The surface covered by this binder was a patch of helices and neighbouring loops on a heavy metal transport/detoxification protein from Thermodesulfobium. The binder was an antibody Fv. No binding was measured, and every structure and effect described here came from structure prediction.

Target sequence: MKVYVSGMTCMHCKMTVERLFSQIDGVEKVEVDLTTGIVNVKSSKNISKEVLEKSLEDTAYKVEKVEY

Starting binder: VH: QVQLVQSGAEVKKPGASVKVSCKASGYNFRVYFMNWVRQAPGQGLEWMGLIDPLTGKPNYAQKLQGRVTMTTDTSTSTAYMELRSLRSDDTAVYYCARGLQFETLSYWGQGTLVTVSS VL: DIQMTQSPSSLSASVGDRVTITCKASQNIYSYLGWYQQKPGKAPKRLIYSASILASGVPSRFSGSGSGTEFTLTISNLQPEDFATYYCQQTDSYPTTFGQGTKLEIK

Structure prediction before any mutation:
């Protein structure tokens, strides 16, 4: 699945998002592309936009949309 | 709901050690660092360091390097801070607080008063 | 280490006032700054993160602004429950550091 995330402007952003999304139940692999703001998420199940938003609640990063 | 519950107040003599516990609930314990922050009476907040429960790696404030050990027990979702060779200026309220690098400390324990007196 | 300097150290204000507390960093911290409220005998409570984002459950009369080295916390329409000590914190680098605090007293 592709997760479109705004606010990721630096290397810290990549590490933070990868750590946070990797701990979501069912997530197998997380790859952040800083140039596009796209986070590629391989998972055993669909992850709702609401779960992704909750994962980022302490950050300045915002989930804009999710493509399944 | 996220909760951090700390062990009770302690009174110690100079030269002793203290170990404060912080039991976490309401979130995945391994996801977030556990920070320790202390506050001497009438003073501001001083960051002591943190522990990453995922890796077991700590990061200590240089001032406390050599006197502090931070650990976790993931099976009980509990973080520990041990401060050795206590001095009277270690008298403070000790807080655990959840937060990753580049994040603020979103949830705090209730605090543990440690009094060091001769 | 990054030094955080708050001003003023204390202030008195009346219910309904607008107050501003400032925090200056010794180097660029971008927007990696938080604000906390602490009442006597209680743990700090997070008000603002990422310089300007209001934490969940915090009244909208609190707001944060700034980037780089200068930041402000503004409390509009001051309420009796707002008397407390306020701290800023930089989260750009370890050791994370706090301002010395600002005590807000209600007249």
């Amino acid at each position: 699945m592709k997760v479109y995330v705004s606010g990721m402007t630096c290397m810290h952003c990549k590490m933070t998002v990868e750590r946070l999304f990797s701990q979501i139940d069912g997530v197998e692999k997380v790859e952040v592309d800083l140039t596009t703001g796209i986070v590629n998420v391989k998972s055993s199940k669909n992850i709702s936009k609401e779960v992704l938003e909750k994962s980022l609640e302490d950050t300045a990063y915002k989930v804009e949309k999710v493509e399944y | 709901q996220v909760q951090l519950v700390q062990s009770g107040a302690e009174v110690k003599k100079p030269g002793a050690s203290v170990k404060v516990s912080c039991k976490a609930s309401g979130y995945n314990f391994r996801v977030y660092f556990m920070n320790w922050v202390r506050q001497a009476p009438g003073q501001g907040l001083e960051w002591m360091g943190l522990i990453d429960p995922l890796t077991g790696k700590p990061n200590y404030a240089q001032k406390l390097q050599g006197r502090v050990t931070m650990t976790t027990d993931t099976s009980t979702s509990t973080a520990y801070m041990e401060l050795r060779s206590l001095r009277s200026d270690d008298t403070a309220v000790y807080y655990c607080a959840r937060g990753l690098q580049f994040e603020t400390l979103s949830y705090w324990g209730q605090g543990t008063l440690v009094t060091v007196s001769s | 280490d990054i030094q955080m300097t708050q001003s003023p150290s204390s202030l008195s204000a009346s219910v309904g006032d607008r107050v501003t507390i400032t925090c200056k960093a010794s180097q660029n911290i971008y927007s990696y700054l938080g604000w906390y409220q602490q009442k006597p005998g209680k743990a700090p409570k997070r008000l603002i993160y990422s310089a300007s984002i209001l934490a969940s459950g915090v009244p909208s009369r609190f707001s944060g602004s700034g980037s780089g080295t200068e930041f402000t916390l503004t409390i509009s329409n001051l309420q009796p429950e707002d008397f407390a000590t306020y701290y800023c914190q930089q989260t750009d680098s370890y050791p994370t550091t706090f301002g010395q605090g600002t005590k807000l007293e209600i007249k």

Binder residues carry H: for the heavy chain or L: for the light chain, numbered sequentially along each, and unprefixed residues belong to the target. At the start, heavy-chain loops surrounded the helical Arg19, which formed a salt bridge with H:Asp52. The loop residue Asp58 paired with H:Arg98 and L:Arg46. Each variant was built on the incumbent, the best design up to that point, and compared with it.

With H:F102L/H:E103R, the predicted affinity for the target fell. H:Phe102 had rested against His12, while H:Glu103 had sat close to the like-charged Asp58. Arginine might have relieved that repulsion, but the variant could not be placed reliably on the target, and neither replacement could be blamed alone. The starting design remained the incumbent.

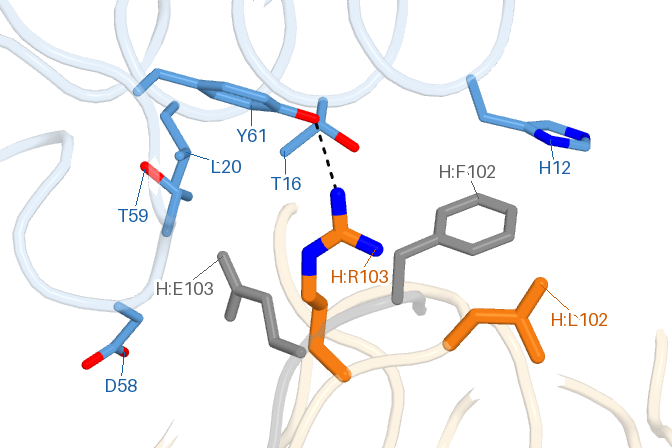
H:F102L/H:E103R near His12 and Asp58, with old side chains in gray, new ones in orange and target residues in blue. Only one of the repeated predictions is pictured each time, with dashes for its possible hydrogen bonds; the text goes by what most predictions agree on, which may be fewer bonds.

The H:M34I/H:L100A/L:Y32F variant was predicted to bind more avidly than the incumbent. In CDR-L1, L:Tyr32 had only grazed Cys10 and His12, whereas phenylalanine, lacking the polar hydroxyl, settled against both. H:Ala100 gave up the leucine's contacts with Arg19 and Leu20, H:Tyr32 also left Leu20, and H:34 made no lasting contact in either form. Meanwhile, H:Gln101 gained contact with Arg19 and a backbone hydrogen bond to Thr16, and H:Phe102 reached Met15. This suggested a reseating of CDR-H3, though the credit could not be divided. All three replacements were carried forward.

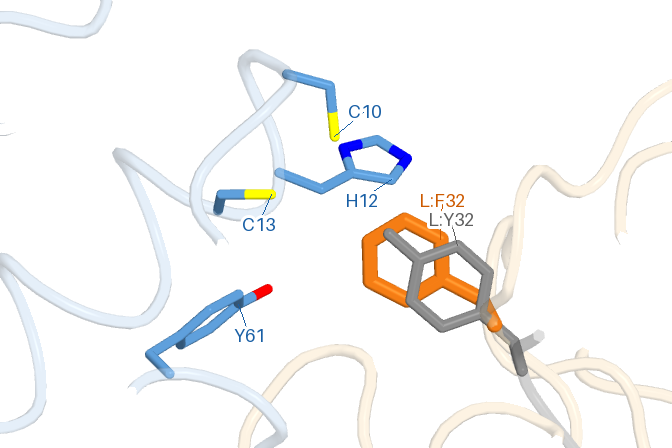
L:Y32F beside Cys10, His12, Cys13 and Tyr61.

The H:L54H/L:Y49D/L:S50R variant was expected to leave the binder far less able to bind, and was dropped. H:Leu54 had lain against Arg19 and L:Ser50 against Ala60. The framework residue L:Tyr49 had covered Asp58 and Thr59 and hydrogen-bonded to the Glu57 backbone. No dependable complex emerged for the variant. Exchanging that ring for a short carboxylate beside an acidic loop was one plausible cause among the three.

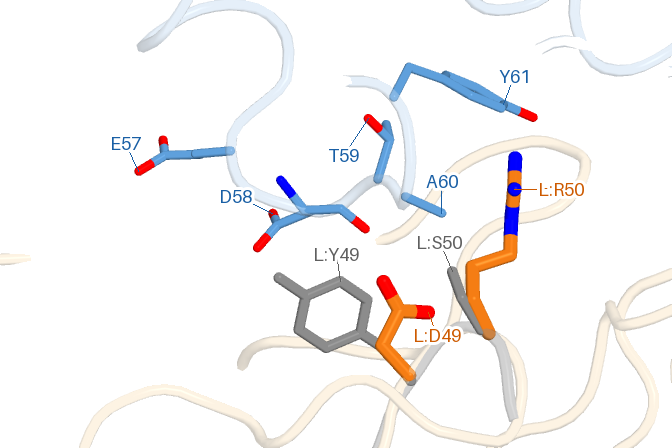
L:Y49D/L:S50R laid onto the earlier design's pose, near Glu57, Asp58, Thr59 and Ala60.

Following H:R98L/L:F32S, the target was predicted to be bound far worse than by the incumbent, which stayed. Leucine could not reproduce the salt bridge from H:Arg98 to Asp58, and serine offered little of the surface that L:Phe32 had presented to Cys10 and His12. Either loss might have explained why the variant's position on the target became uncertain.

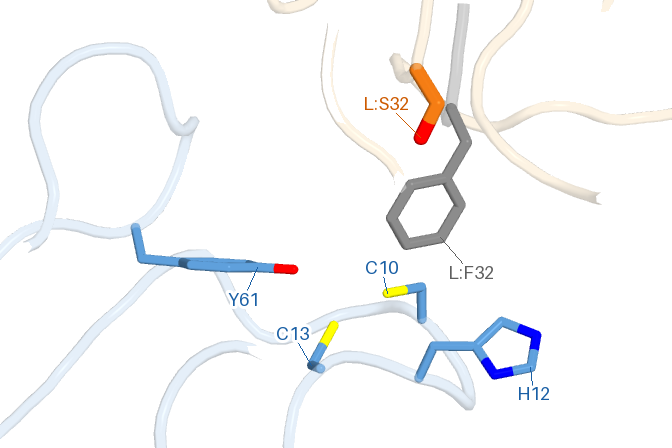
L:F32S with Cys10, His12, Cys13 and Tyr61.

With H:F102M/L:D92A, the computed affinity fell sharply, and the pair was discarded. H:Phe102 in CDR-H3 had touched His12 and Met15, and L:Asp92 in CDR-L3 had made a backbone hydrogen bond to His12. The model found no convincing arrangement for the variant. Alanine retains a backbone, so the loss of the flat ring or an indirect change in the light-chain loop seemed possible causes.

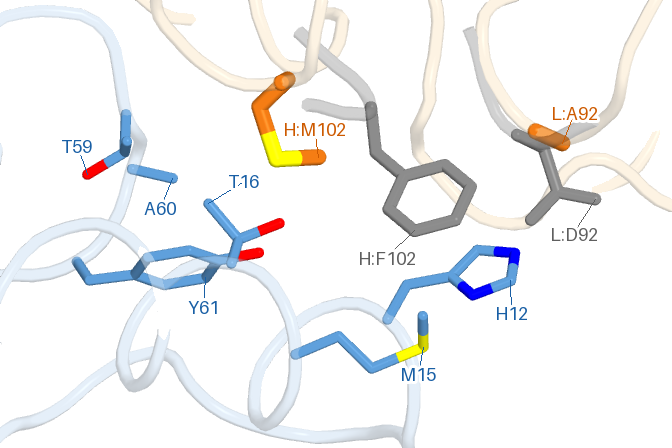
H:F102M/L:D92A laid onto the earlier design's pose, near His12, Met15 and Thr16.

The L:S50Y variant was predicted to bind less avidly than the incumbent and was not kept. Tyrosine at this CDR-L2 position touched Ala60, as serine had. However, L:Tyr49 lost its hydrogen bond to the Glu57 backbone, and H:Leu54 and H:Gln101 came away from Arg19. The bulky ring probably shifted the whole binder, with costs well beyond its own site.

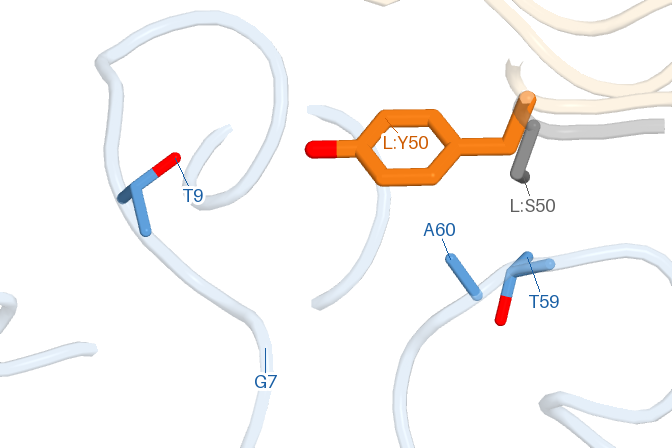
L:S50Y among Gly7, Thr9, Thr59 and Ala60.

The H:E103Y variant was expected to leave the binder much less able to bind, so glutamate stayed. In the incumbent, H:Glu103 lay against Thr59, but with tyrosine no binding mode could be assigned with confidence. Since the earlier arginine variant had also fared poorly, this CDR-H3 position may have had little room for larger side chains.

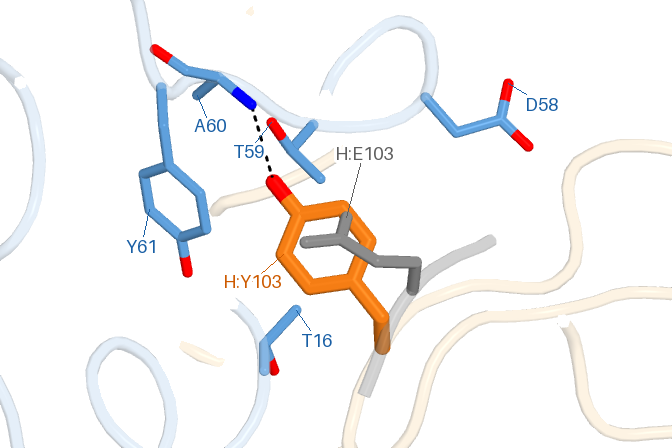
H:E103Y near Asp58, Thr59, Ala60 and Tyr61.

Following H:D52V/H:R98F/L:I53E, the target was predicted to be bound far worse, and the incumbent stood. Nonpolar side chains replaced the salt-bridge partners of both Arg19 and Asp58, while a charge replaced L:Ile53, which had rested on Ala60. The modelled complex was unreliable. Stranding charged target residues without their partners was a likely cost, although no replacement was tested alone.

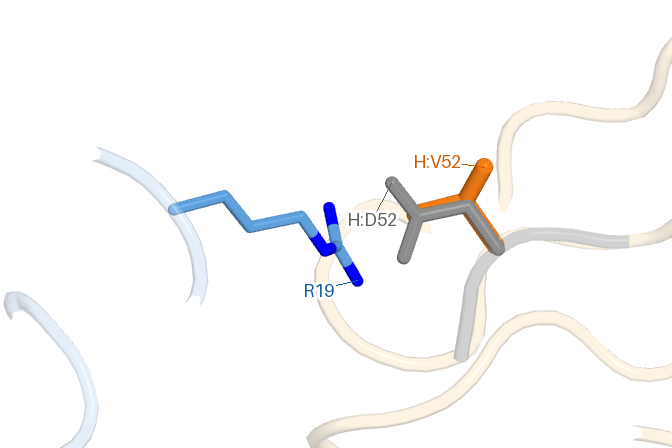
H:D52V laid onto the earlier design's pose, beside Arg19.

With H:R30T, the predicted affinity rose. In CDR-H1, H:Arg30 had contributed a backbone hydrogen bond to Arg19. Threonine preserved it and added hydrogen bonds to Gln23 through both backbone and side chain. A short hydroxyl-bearing residue apparently suited the nearby amide better than a long, flexible cation. This variant became the incumbent.

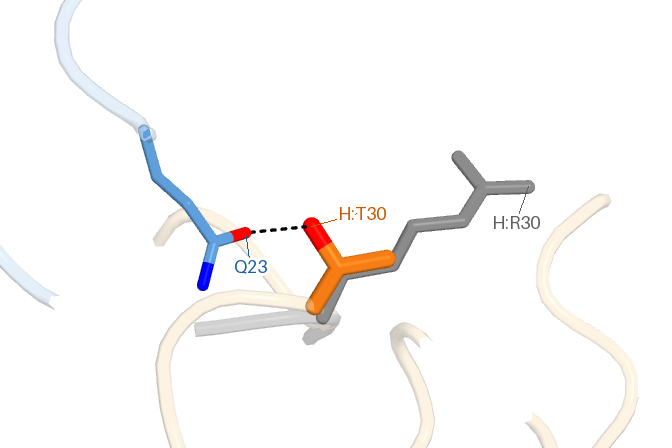
H:R30T next to Gln23.

The H:F33Y variant was judged by the model to bind less avidly than the incumbent, so phenylalanine was retained. Either ring at this CDR-H1 position lay against Arg19, and the contacts did not explain the difference. The added hydroxyl may have been partly buried without a partner.

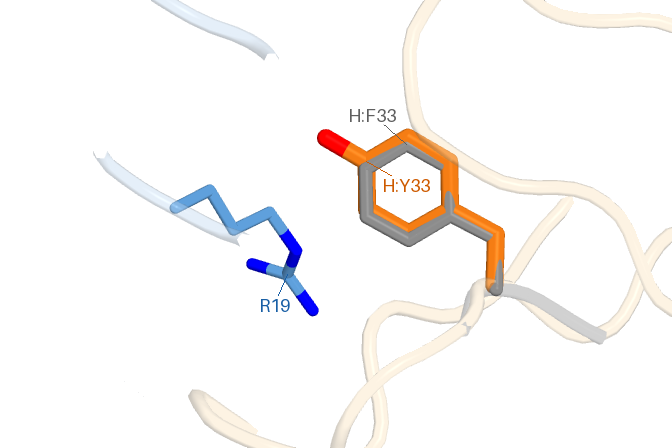
H:F33Y alongside Arg19.

The H:S106Q variant was expected to leave the binder far less able to bind, and was set aside. Serine and glutamine both hydrogen-bonded to Asp58, so the contacts gave no reason for so large a drop. Perhaps the longer side chain fitted poorly at the end of CDR-H3, where H:Arg98 and L:Arg46 already converged on the same carboxylate.

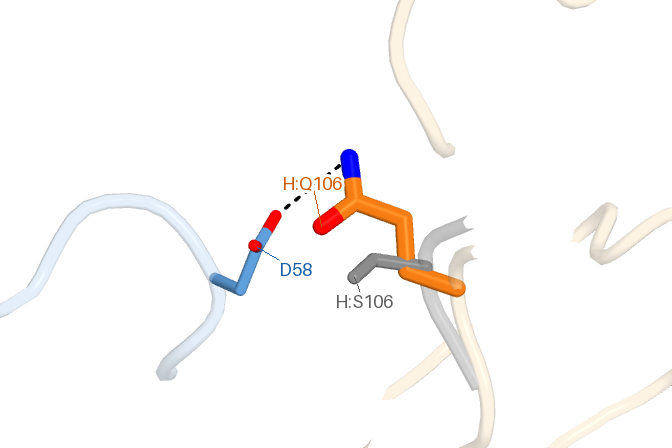
H:S106Q beside Asp58.

Following H:Q101L, the target was predicted to be bound better than by the incumbent. Like glutamine, leucine sat against Met15 and Arg19 and made a backbone hydrogen bond to Thr16. With the partners unchanged, the gain presumably came from chemistry: a medium-sized nonpolar side chain suits methionine and the hydrocarbon stem of arginine, and it spares the cost of stripping water from an amide. Leucine was carried forward.

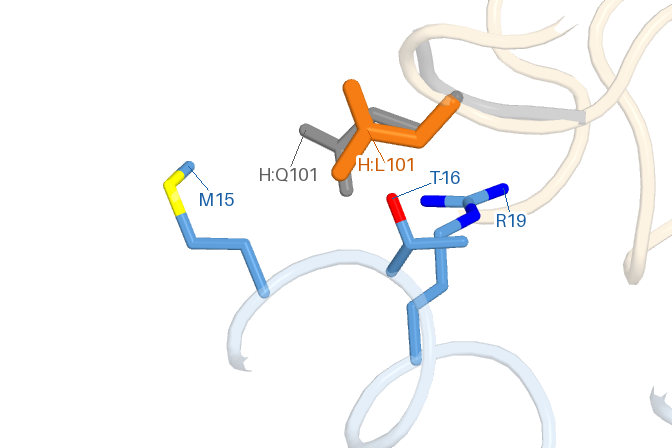
H:Q101L with Met15, Thr16 and Arg19.

With H:L101Y, the computed affinity fell steeply, and leucine stayed. Its contacts with Met15, Thr16 and Arg19 gave way to a complex too uncertain to interpret. The site had accommodated both glutamine and leucine, so the longer, rigid ring probably exceeded the space against the helix.

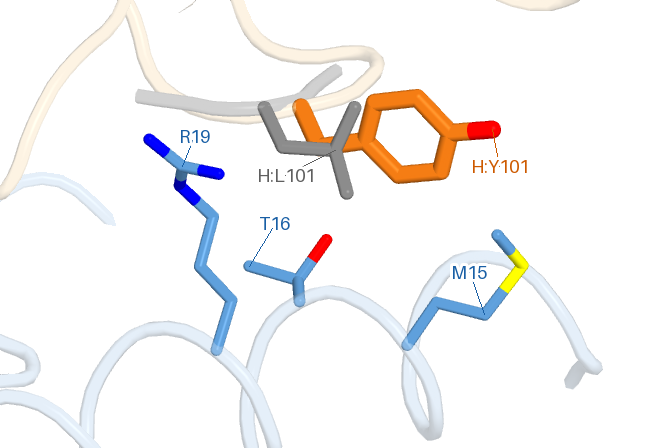
H:L101Y with Met15, Thr16 and Arg19.

The H:F102Y/H:S106K/L:D92H variant was predicted to bind less avidly than the incumbent and was not adopted. Locally it looked attractive. H:Tyr102 kept His12 and Met15, and H:Lys106 turned a hydrogen bond with Asp58 into a salt bridge. L:His92 lost the aspartate's side-chain bond to His12 but kept the backbone one, touched Cys10 and hydrogen-bonded to the Thr9 backbone. Other heavy-chain residues gained contact with Met15, Thr16 and Leu20. However, H:Thr30 lost its hydrogen bonds to Arg19 and Gln23, which may have outweighed these gains.

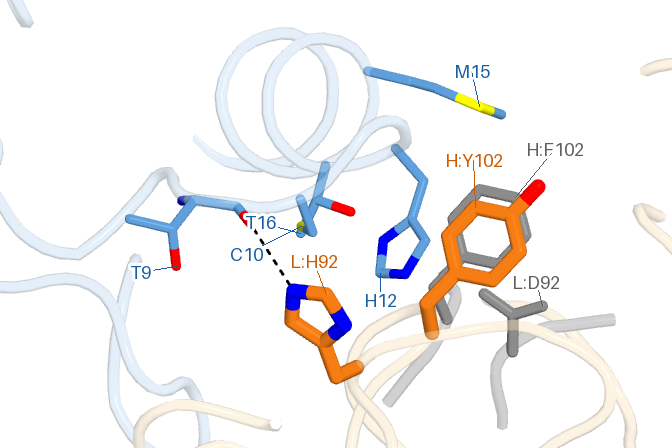
H:F102Y/L:D92H near Thr9, Cys10, His12 and Met15.

The H:N28R/L:S31R variant was expected to leave the binder better able to bind. H:Asn28 in CDR-H1 had only brushed Gln23, whereas the longer arginine hydrogen-bonded to its backbone. L:31 had no persistent contact as serine or arginine. The new bond was the more visible explanation, but added positive charge might also have helped against a target with acidic loops. Both replacements entered the incumbent.

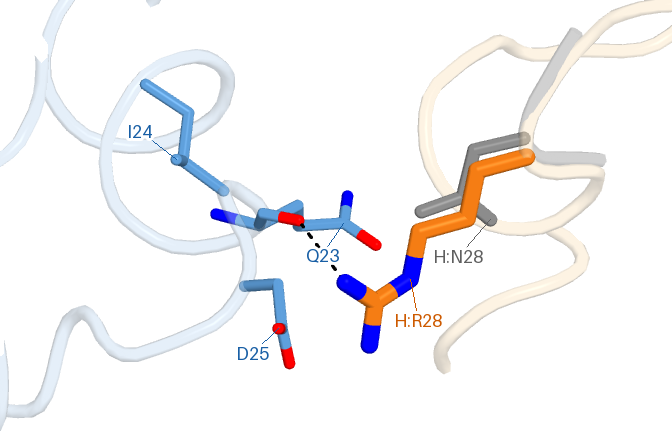
H:N28R near Gln23, Ile24 and Asp25.

Following H:V31T, the target was predicted to be bound about as well as by the incumbent. Threonine, similar in shape to valine, kept the backbone hydrogen bond to Arg19 and the contact with Gln23. H:Arg28 moved against Gln23, while H:Thr30 lost its backbone bond to that residue and H:Leu101 left Arg19. These shifts apparently balanced out, and valine was kept.

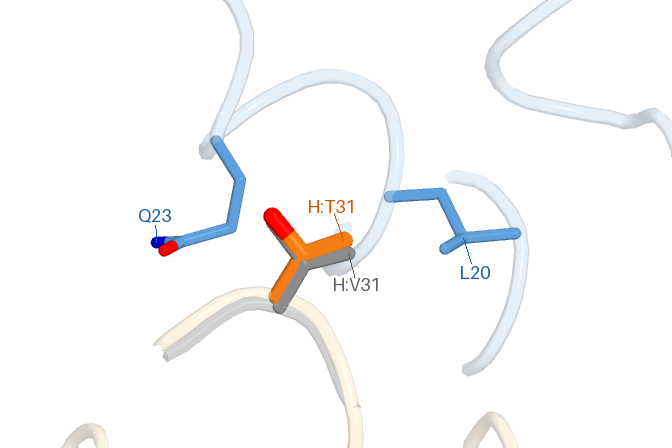
H:V31T beside Leu20 and Gln23.

The best design overall therefore carried H:N28R/H:R30T/H:M34I/H:L100A/H:Q101L/L:S31R/L:Y32F. It was predicted to bind far better than the starting design, with a confidently modelled interface.

Final binder: VH: QVQLVQSGAEVKKPGASVKVSCKASGYRFTVYFINWVRQAPGQGLEWMGLIDPLTGKPNYAQKLQGRVTMTTDTSTSTAYMELRSLRSDDTAVYYCARGALFETLSYWGQGTLVTVSS VL: DIQMTQSPSSLSASVGDRVTITCKASQNIYRFLGWYQQKPGKAPKRLIYSASILASGVPSRFSGSGSGTEFTLTISNLQPEDFATYYCQQTDSYPTTFGQGTKLEIK

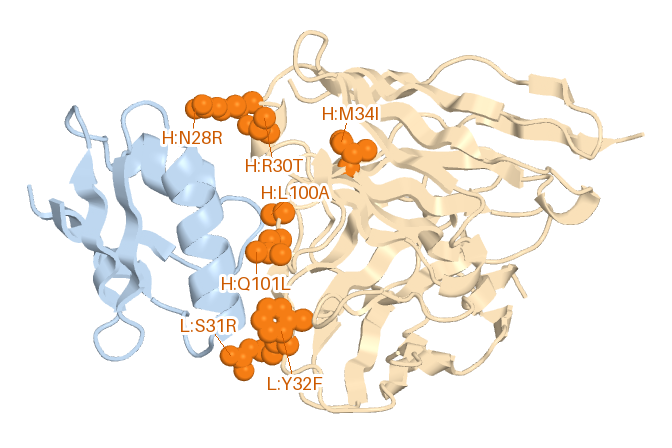
The whole final complex, with the target in pale blue, the binder in pale orange and side chains that differ from the start as orange spheres.

Taken together, the predictions favored a binder that met both charged anchors of this target. Arg19 was served by acidic H:Asp52 and a nonpolar surround of H:Phe33, H:Leu54 and H:Leu101. Asp58 was served by basic H:Arg98 and L:Arg46 and the small hydroxyl side chain of H:Ser106, with L:Tyr49 and L:Ile53 covering the adjoining loop. Around Cys10, His12 and Met15, the preferred designs placed phenylalanine at L:32 and H:102 and a medium-sized aliphatic residue at H:101. At Gln23 they offered hydrogen bonds from short H:Thr30 and long H:Arg28, although several of these preferences rested on replacements made together.

The predictions argued against tyrosine at H:33, H:101, H:103 and L:50, against lengthening H:106, and against combinations that removed salt-bridge partners or the ring of L:Tyr49. They favored side chains sized to their sites, which added contacts without disturbing those elsewhere.